The target is MoeZ, a putative adenylyltransferase/sulfurtransferase from Pseudomonadota, or possibly one domain of it: MKTFDDMIAECLEQGVQELMPWDLSEWLEEATRKSPILLDIREPYEYQQFHLENSINVPRGILESACEYGYEETVPEMACSRERDIVLICRSGKRSVLAAYTLHQMGFHNTISLKTGVKGWNDFDQPMINNESAEVDLDEVDAILTEKPTPAQLGVKI

The starting design is a 74-residue minibinder: GEESLREWFEEILEEMRKNPAKFGIFLKKALKKLKKKYRDEGFTDEEIQIVFAFFKEARKIKKEYEEEEEEEEQ

This is the structural model for those sequences.
């Protein structure tokens, strides 16, 4: 049986690229370098609370069809962007590794996963906005991102 | 490893507390070491937690210094 971590390790072994929040921050500040597409694959309720400025939300569950023409969920900006650099973003950088692998197989050969996700971005003191485009308080984001699993979520039976 | 990284960050944080006006210099020093370690060794999950605990503490030091500067200017 493969675990989630086993699947991630296999994707990395197959060549999925990662970058750290400080690498992405430097990239976004380079005036002469074309910015990557910032693709946030979290669920809409996660995205609406806080996300990187200029990011696009395509939840993981619709990612494949959203990135091709011909579906009701097609996101045209993604379907036409196989030549672009694409940074995939999730909560902690795990889901995004699998998503980067998936898009690479679909012809998006410049996919890169943000290691540590929005949690690392926030912990590296980088700004995020909400759906009203207002900057969010980094300490409030940290409180949301450090919530612990319940006993039921840990598999503890009473 | 993890113990060495934790000890080094504690030293940097102490220097930041003593000389918060030099915050940017200490942050660049820490970032240079982190980039080298990641390139050479990567990070374990435990090391990542230590790294971001450092950045959280550094942020607190910066905020306190900037608030003191604003109050003195007003």
């Amino acid at each position: 049986m493969k675990t989630f971590d086993d699947m991630i390790a296999e994707c990395l072994e197959q060549g999925v690229q990662e970058l750290m929040p400080w690498d992405l921050s430097e990239w976004l500040e380079e005036a002469t370098r074309k910015s990557p597409i910032l693709l946030d694959i979290r669920e809409p309720y996660e995205y609406q609370q806080f996300h990187l400025e200029n990011s696009i939300n395509v939840p993981r569950g619709i990612l494949e069809s959203a990135c091709e023409y011909g579906y009701e969920e097609t996101v045209p900006e993604m379907a036409c962007s196989r030549e672009r650099d694409i940074v995939l973003i999730c909560r902690s950088g795990k889901r995004s590794v699998l998503a980067a692998y998936t898009l690479h197989q679909m012809g998006f050969h410049n996919t890169i996963s943000l290691k540590t996700g929005v949690k690392g971005w926030n912990d590296f003191d980088q700004p995020m906005i909400n759906n009203e485009s207002a900057e969010v308080d980094l300490d409030e984001v940290d409180a949301i991102l450090t919530e612990k699993p319940t006993p039921a979520q840990l598999g503890v039976k009473i | 490893g993890e113990e060495s990284l934790r000890e080094w960050f504690e030293e940097i944080l102490e220097e930041m507390r003593k000389n918060p006006a030099k915050f940017g210099i200490f942050l660049k020093k820490a970032l240079k070491k982190l980039k080298k370690k990641y390139r050479d060794e990567g990070f374990t999950d435990e090391e990542i937690q230590i790294v971001f605990a450092f950045f959280k503490e550094a942020r607190k030091i910066k905020k306190e210094y900037e608030e003191e500067e604003e109050e003195e200017e007003q």

The site on the target combines nonpolar side chains (Met20, Trp22, Phe124) with acidic ones (Glu26, Asp123, Asp125, Asp139, Asp142) and two lysines, Lys115 and Lys119. The binder meets it with its second and third helices and the loop between them. All structures and outcomes here are computed, and none has been confirmed by experiment.

Every mutation is in the binder. Each mutant is built on and compared with the best design so far, called the reference, and its mutations carry forward only if it takes over that role.

Q: What's the predicted verdict on Leu34 to Tyr with Lys36 to Arg? Leu34, in helix 2, rests against the target's Trp22, while Lys36 has no lasting partner.

A: Unfavorable: weaker predicted binding. Neither new residue holds a contact, and the binder's Leu31 and Lys35 also lose touch with Trp22. Tyrosine may be too bulky here, though the mutations aren't tested separately.

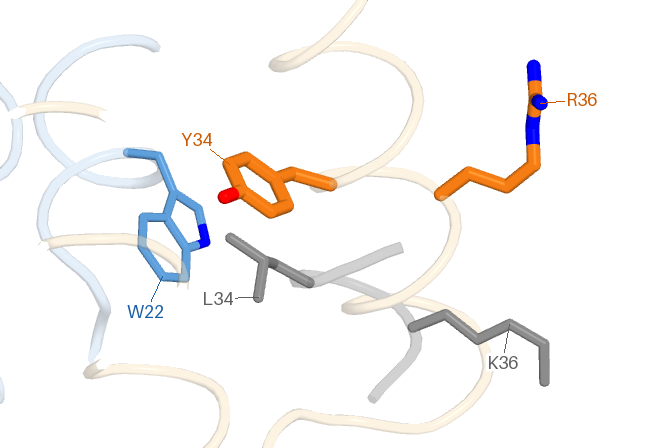
Leu34 to Tyr and Lys36 to Arg with the target's Trp22, showing old side chains in gray, new ones in orange and target residues in blue. Dashes in these pictures mark polar contacts in a single prediction; a bond that most other predictions lack is treated as absent in the text.

Q: Would Tyr38 to Ala with Arg59 to Val improve predicted binding? Tyr38 lies against the target's Met20 and Lys115. Arg59, in helix 3, forms salt bridges to target Asp125 and Asp139, touches Leu138 and hydrogen-bonds to the Asn122 backbone.

A: No, it's a large setback, and the binder can no longer be placed reliably. Losing an aromatic ring on one helix and a charged network on the other is probably too much.

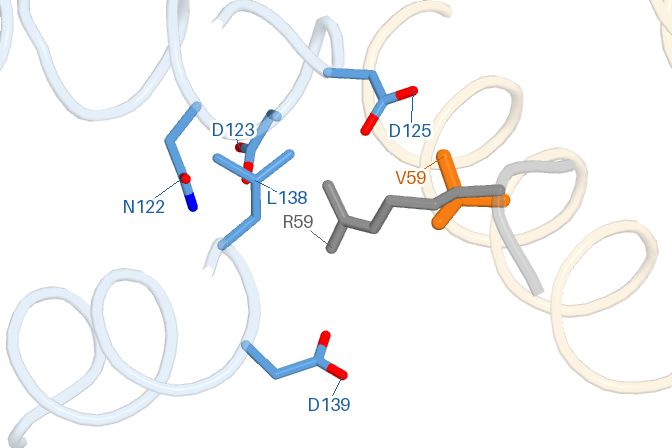
Arg59 to Val, with target Asn122, Asp123, Asp125, Leu138 and Asp139.

Q: Where does Tyr38 to Ile with Lys56 to Ser land relative to the reference? Tyr38 covers target Met20 and Lys115. Lys56 pairs with target Asp123 and Asp142, close to the like-charged Lys119.

A: Far below it in predicted binding, with no trustworthy pose. Isoleucine may lack the ring's reach and serine cannot form salt bridges, so either could be responsible.

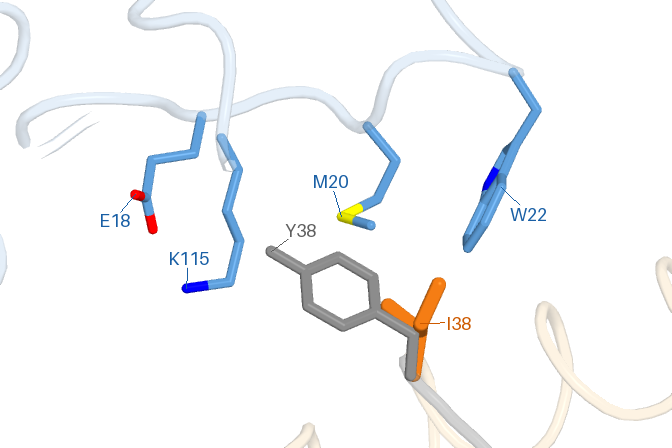
Tyr38 to Ile, overlaid on the reference pose, with target Glu18, Met20, Trp22 and Lys115.

Q: Is a mutant with Leu34 to Asn, Phe43 to Leu and Phe52 to Gly a stronger predicted binder? Leu34 touches target Trp22, the loop's Phe43 touches Met20 and Trp22, and Phe52 spans Thr116, Gly120, Asp123 and Phe124.

A: No, it's predicted to be weaker. Asn34 and Leu43 still reach Trp22, but Leu43 misses Met20 and Gly52 only grazes the target. Together the mutations probably bury too little nonpolar surface.

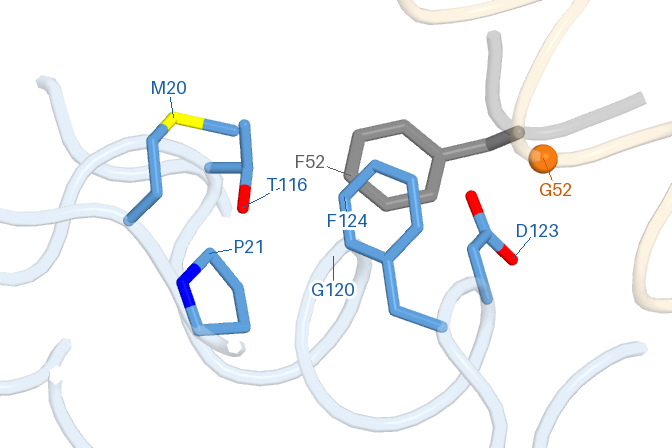
Phe52 to Gly, with target Met20, Thr116, Gly120, Asp123 and Phe124.

Q: Could Gly24 to Met weaken the modelled interaction? Gly24 sits in helix 2, with no regular contact with the target.

A: Unlikely; predicted binding stays similar, and the reference stands. Methionine finds no partner either, which probably explains the indifference, although the binder's Phe52 slips off target Phe124.

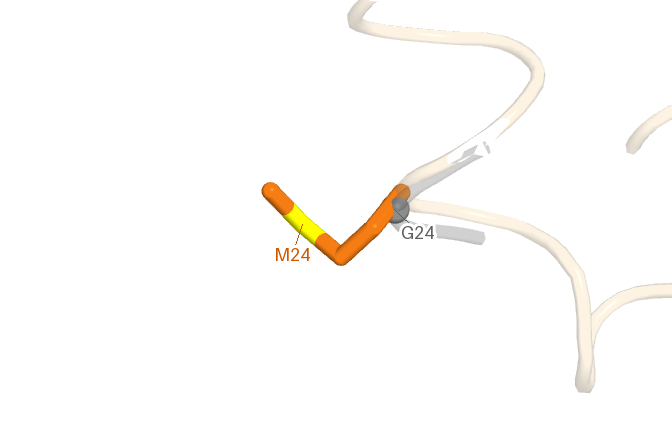
Gly24 to Met, with no target residue near enough to draw.

Q: How does the prediction judge Lys35 to Arg, Phe43 to Met and Arg59 to Ile? Lys35 leans on target Trp22 and pairs with Glu26, Phe43 touches Met20 and Trp22, and Arg59 bridges Asp125 and Asp139.

A: Unfavorably: binding comes out weaker. Arg35 pairs with target Asp23 and Glu26 but leaves Trp22, which Met43 only brushes. Ile59 touches Asp125 without any salt bridge or hydrogen bond. One extra charge pair apparently cannot cover these losses.

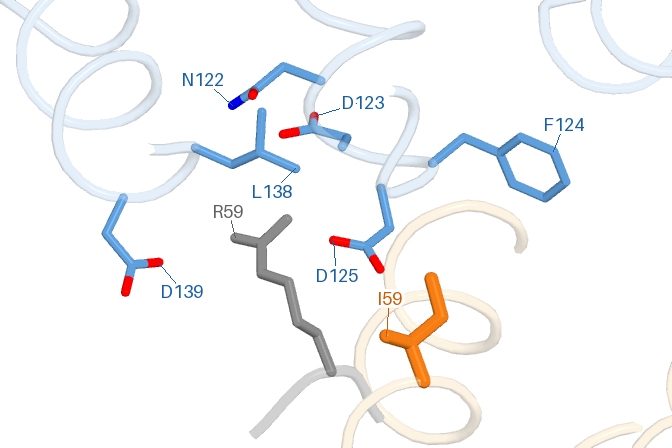
Arg59 to Ile, with target Asn122, Asp125, Leu138 and Asp139.

Q: Would Phe52 to Arg with Phe55 to Arg improve on the reference? Both rings sit in helix 3 against target Phe124, with Phe52 also reaching Asp123 and Phe55 reaching Trp22.

A: No, the prediction is a major setback, with no dependable placement of the binder. Despite the acids nearby, putting two charges against this largely nonpolar patch is probably costly.

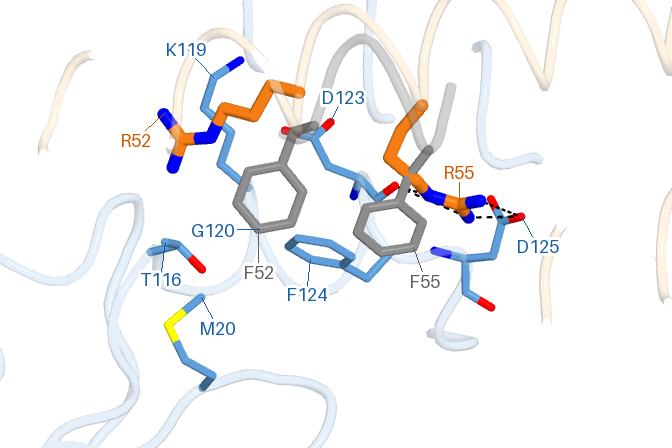
Phe52 to Arg and Phe55 to Arg, with target Met20, Thr116, Asp123 and Phe124.

Q: Where does a mutant with Tyr38 to Trp, Lys63 to Arg and Glu73 to Asn land? Tyr38 touches target Met20 and Lys115, Lys63 pairs with Asp139, and Glu73 has no partner.

A: Above the reference in predicted binding, so all three mutations carry forward. Trp38 keeps both contacts and adds target Glu18, while Arg63 only skims Asp139 and Asn73 stays free. The larger ring is a plausible contributor, but no mutant isolates it.

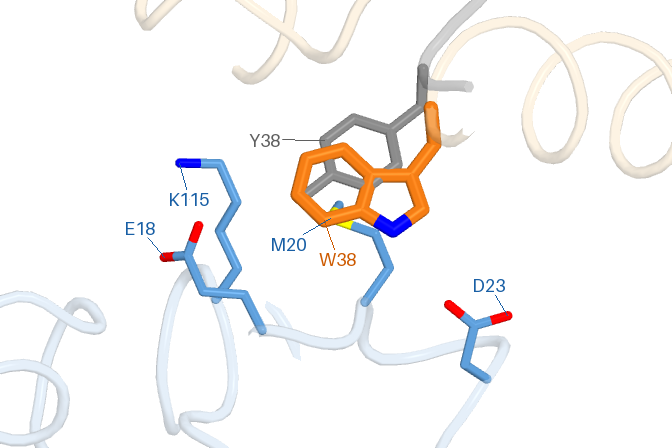
Tyr38 to Trp, with target Glu18, Met20, Asp23 and Lys115.

Q: Does Leu31 to Phe make a stronger binder? Leu31, in helix 2, touches both Trp22 and Phe124 on the target.

A: No, it's predicted to be far weaker. Phe31 keeps both partners, but helix 3 loses packing, including Val51 against target Trp22 and Phe52 against Met20. The ring may nudge that helix aside, though the contacts hardly explain so large a drop.

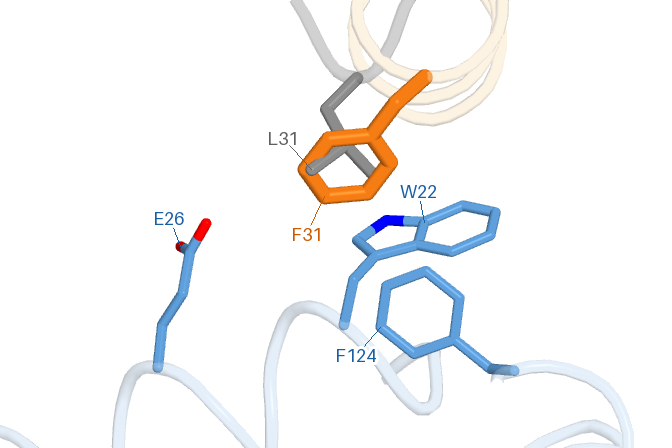
Leu31 to Phe, with target Trp22, Glu26 and Phe124.

Q: Could Lys56 to Gly weaken the interaction? The lysine pairs with target Asp123 and Asp142 but also sits near the positive Lys119.

A: Yes, the prediction is weaker binding. Gly56 makes no lasting contact, although the binder's Arg59 picks up Asp123. The lysine's attractions probably outweigh its repulsion, and glycine may also loosen the helix.

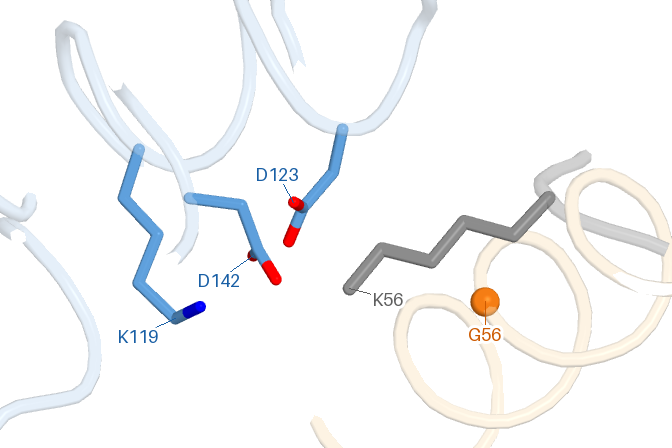
Lys56 to Gly, with target Lys119, Asp123 and Asp142.

Q: What's the verdict on Phe55 to Ala? This ring lies against the target's Trp22 and Phe124.

A: Unfavorable: weaker computed binding. Ala55 touches target Asp123 and Phe124 but not Trp22, and the binder's Leu31 loses both of its aromatic partners. Phe55 seems to support the surrounding nonpolar cluster as well as making its own contacts.

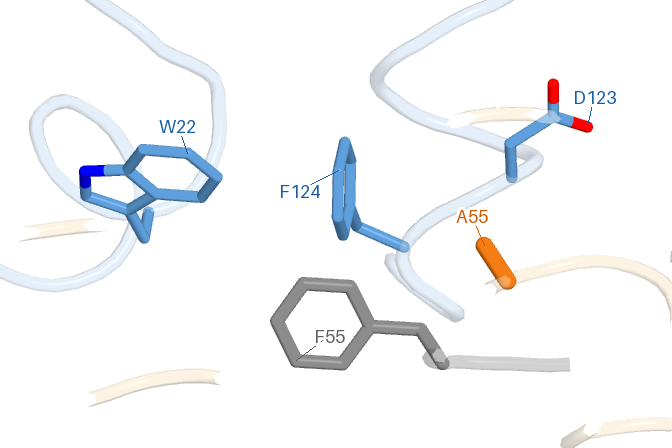
Phe55 to Ala, with target Trp22, Asp123 and Phe124.

Q: Would Trp38 to Leu with Ile48 to Asn be an improvement? Trp38 covers target Glu18, Met20 and Lys115, and Ile48, in helix 3, touches Lys115 and Thr116.

A: No, predicted binding falls sharply and the pose becomes uncertain. This is another poor result without a ring at 38, but the accompanying mutation again prevents a clean attribution.

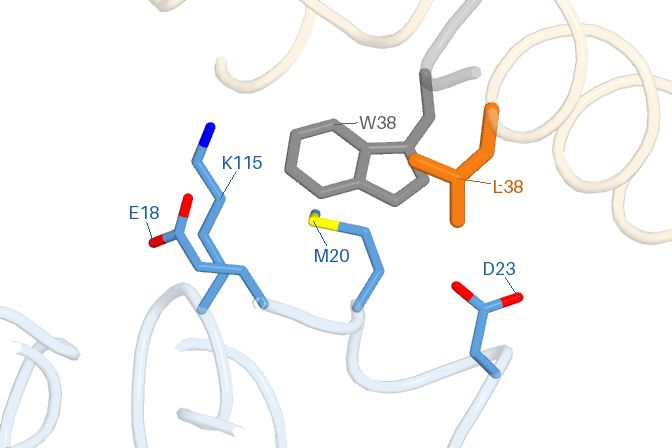
Trp38 to Leu, with target Glu18, Met20, Asp23 and Lys115.

Q: Where does Phe52 to Tyr land? In the current reference, Phe52 touches target Met20, Pro21, Thr116, Gly120, Asp123 and Phe124.

A: On par in predicted binding, so phenylalanine stays. Tyr52 hydrogen-bonds to target Thr116 but gives up Met20, Pro21 and Phe124. The polar gain may simply offset the lost packing.

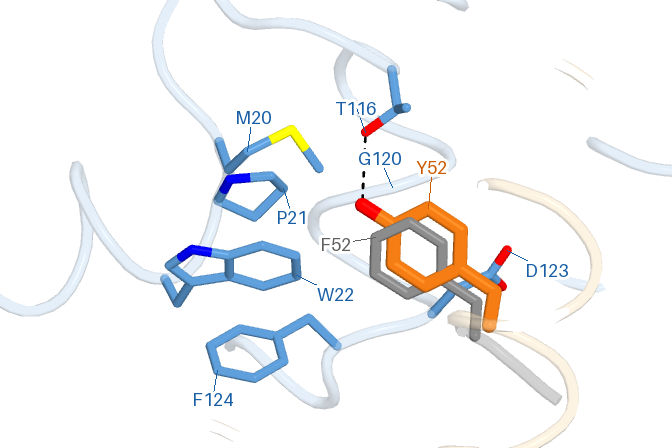
Phe52 to Tyr, with target Met20, Pro21, Thr116, Asp123 and Phe124.

Q: Do Phe43 to Thr, Lys56 to Arg and Arg63 to Tyr give a stronger binder? Phe43 touches target Met20 and Trp22, Lys56 bridges Asp123 and Asp142, and Arg63 skims Asp139.

A: No, a much weaker one in the prediction. Thr43 leaves both nonpolar partners, Arg56 keeps Asp123 but loses Asp142, and Tyr63 finds no partner. Uncovering Met20 and Trp22 is a plausible cause, though all three mutations shed contacts.

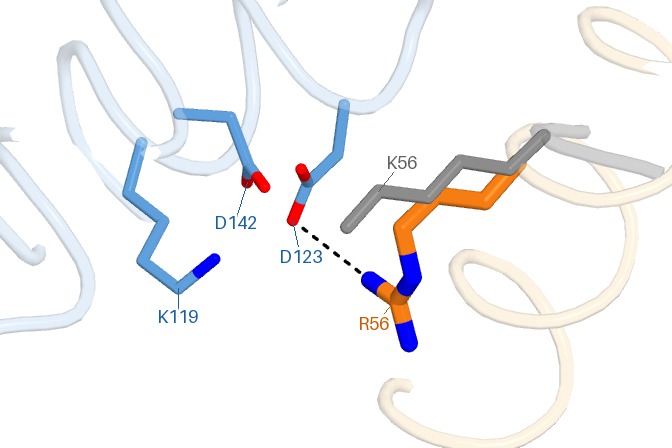
Lys56 to Arg, with target Lys119, Asp123 and Asp142.

Q: Could Trp38 to Asn with Lys56 to Tyr weaken the interaction? Trp38 spans target Glu18, Met20 and Lys115, while Lys56 pairs with Asp123 and Asp142.

A: Yes, it's predicted to. Asn38 hardly reaches Met20, and Tyr56 merely brushes the two aspartates. Reduced packing and missing charge pairs probably both count.

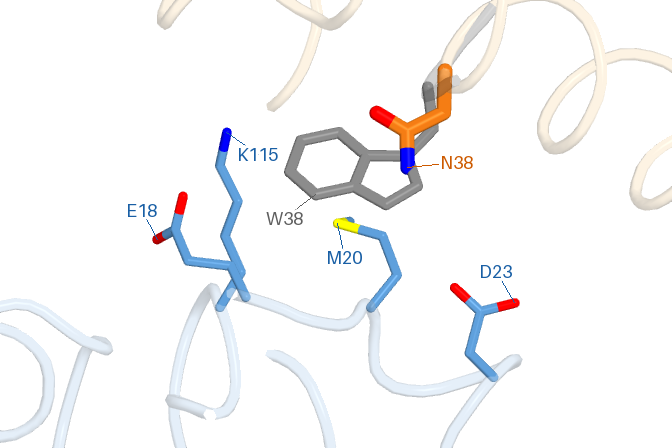
Trp38 to Asn, with target Glu18, Met20, Asp23 and Lys115.

Q: What does the prediction make of Phe52 to Met? The ring covers a broad stretch of the target, including Met20, Thr116, Asp123 and Phe124.

A: It's favorable: predicted binding is stronger, and this becomes the reference. Met52 touches just Thr116 and Asp123. The binder's Lys62 gains a salt bridge to target Asp125, while Arg59 loses its bridge there and Lys56 loses its bridge to Asp123. A flexible nonpolar chain may fit more comfortably, but the contacts alone don't explain the gain.

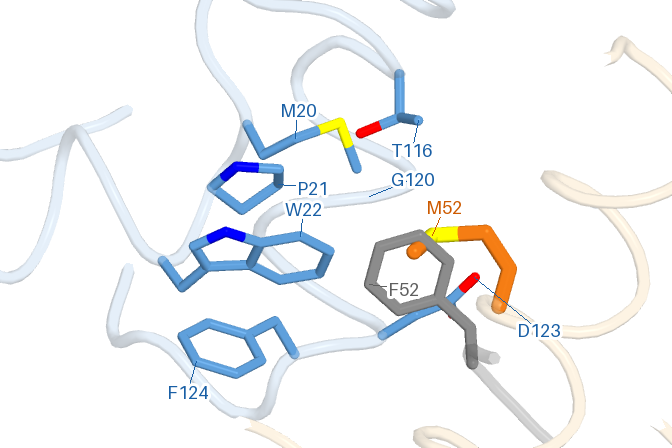
Phe52 to Met, with target Met20, Thr116, Gly120, Asp123 and Phe124.

Q: Would Leu31 to Tyr with Lys56 to Arg improve matters? Leu31 touches target Trp22 and Phe124, and Lys56 now has its salt bridge with Asp142.

A: No, it's a lateral move in predicted binding, and neither mutation is kept. Tyr31 retains both partners and hydrogen-bonds to the Phe124 backbone, while Arg56 trades Asp142 for Asp123. That hydrogen bond may be why tyrosine is tolerated where phenylalanine is not, although positions 52 and 56 differ too.

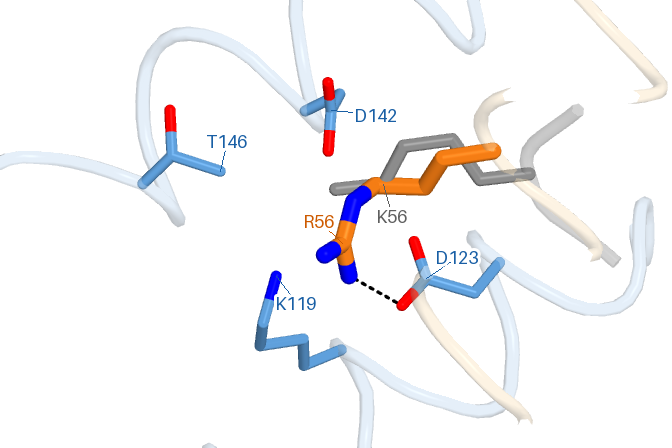
Lys56 to Arg, with target Lys119, Asp123, Asp142 and Thr146.

Q: Where does Lys35 to Ile land? The lysine rests its carbon chain on target Trp22 and pairs its tip with Glu26.

A: Far below the reference in predicted binding. Ile35 still touches Trp22, and the Glu26 salt bridge is the only contact lost, suggesting that this charge pair matters a great deal.

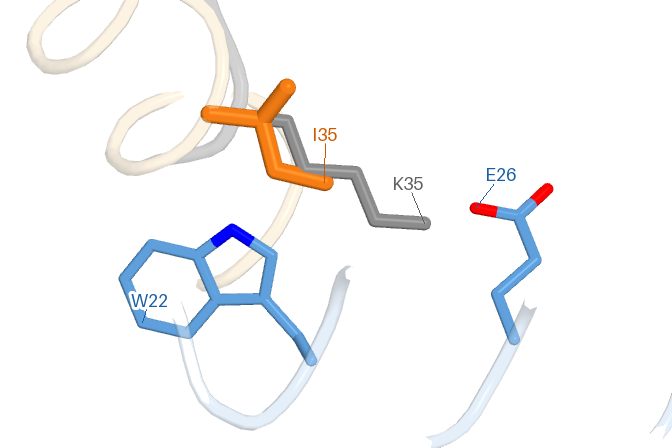
Lys35 to Ile, with target Trp22 and Glu26.

Q: Is a mutant with Ala21 to Glu and Ile48 to Thr a stronger binder? The binder's Ala21 sits in a loop with no partner, and Ile48 now touches target Met20, Lys115 and Thr116.

A: Yes, it's predicted to be stronger, and both mutations are kept. Glu21 makes no lasting contact and Thr48 touches only Lys115. A smaller, polar residue may suit that lysine, but the contacts give no clear explanation and neither mutation is tested alone.

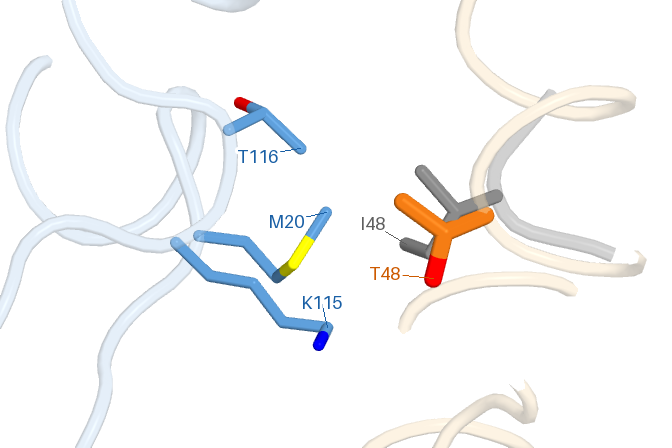
Ile48 to Thr, with target Met20, Lys115 and Thr116.

That mutant is the best overall, with a confidently modelled interface and far stronger predicted binding than the start. It carries Ala21 to Glu, Tyr38 to Trp, Ile48 to Thr, Phe52 to Met, Lys63 to Arg and Glu73 to Asn.

Its sequence is: GEESLREWFEEILEEMRKNPEKFGIFLKKALKKLKKKWRDEGFTDEETQIVMAFFKEARKIKREYEEEEEEENQ

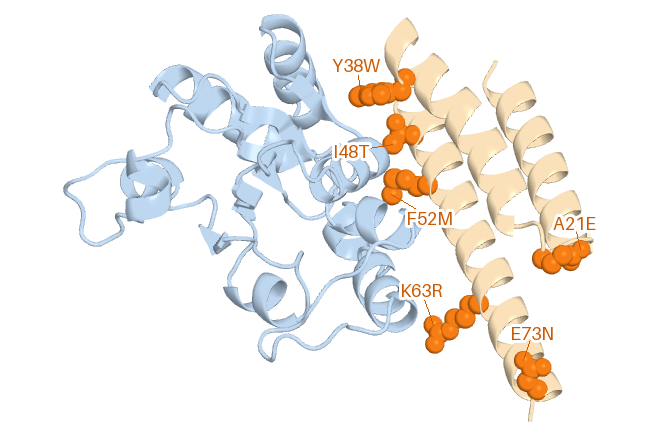
The final complex, with the target in pale blue, the binder in pale orange and side chains that differ from the start as orange spheres.

So what does this target want? The predictions favor a nonpolar cluster around its Trp22, built from the binder's Leu31, Leu34, Phe43, Val51 and Phe55, with Leu31 and Phe55 also covering target Phe124. They favor flexible methionine at 52 and, on evidence from combined mutations, a large aromatic at 38 over target Met20 and Lys115. Threonine is accommodated at 48.

Around that core, the predictions favor long, positive side chains facing the target's acids: Lys35 to Glu26, Lys56 to Asp142, Arg59 to Asp139, Lys62 to Asp125, and Arg63 to Asp137 and Asp139. Single mutations support this most directly at 35 and 56. They argue against removing those two charges, shrinking Phe55, placing phenylalanine at 31, or putting arginines at both 52 and 55.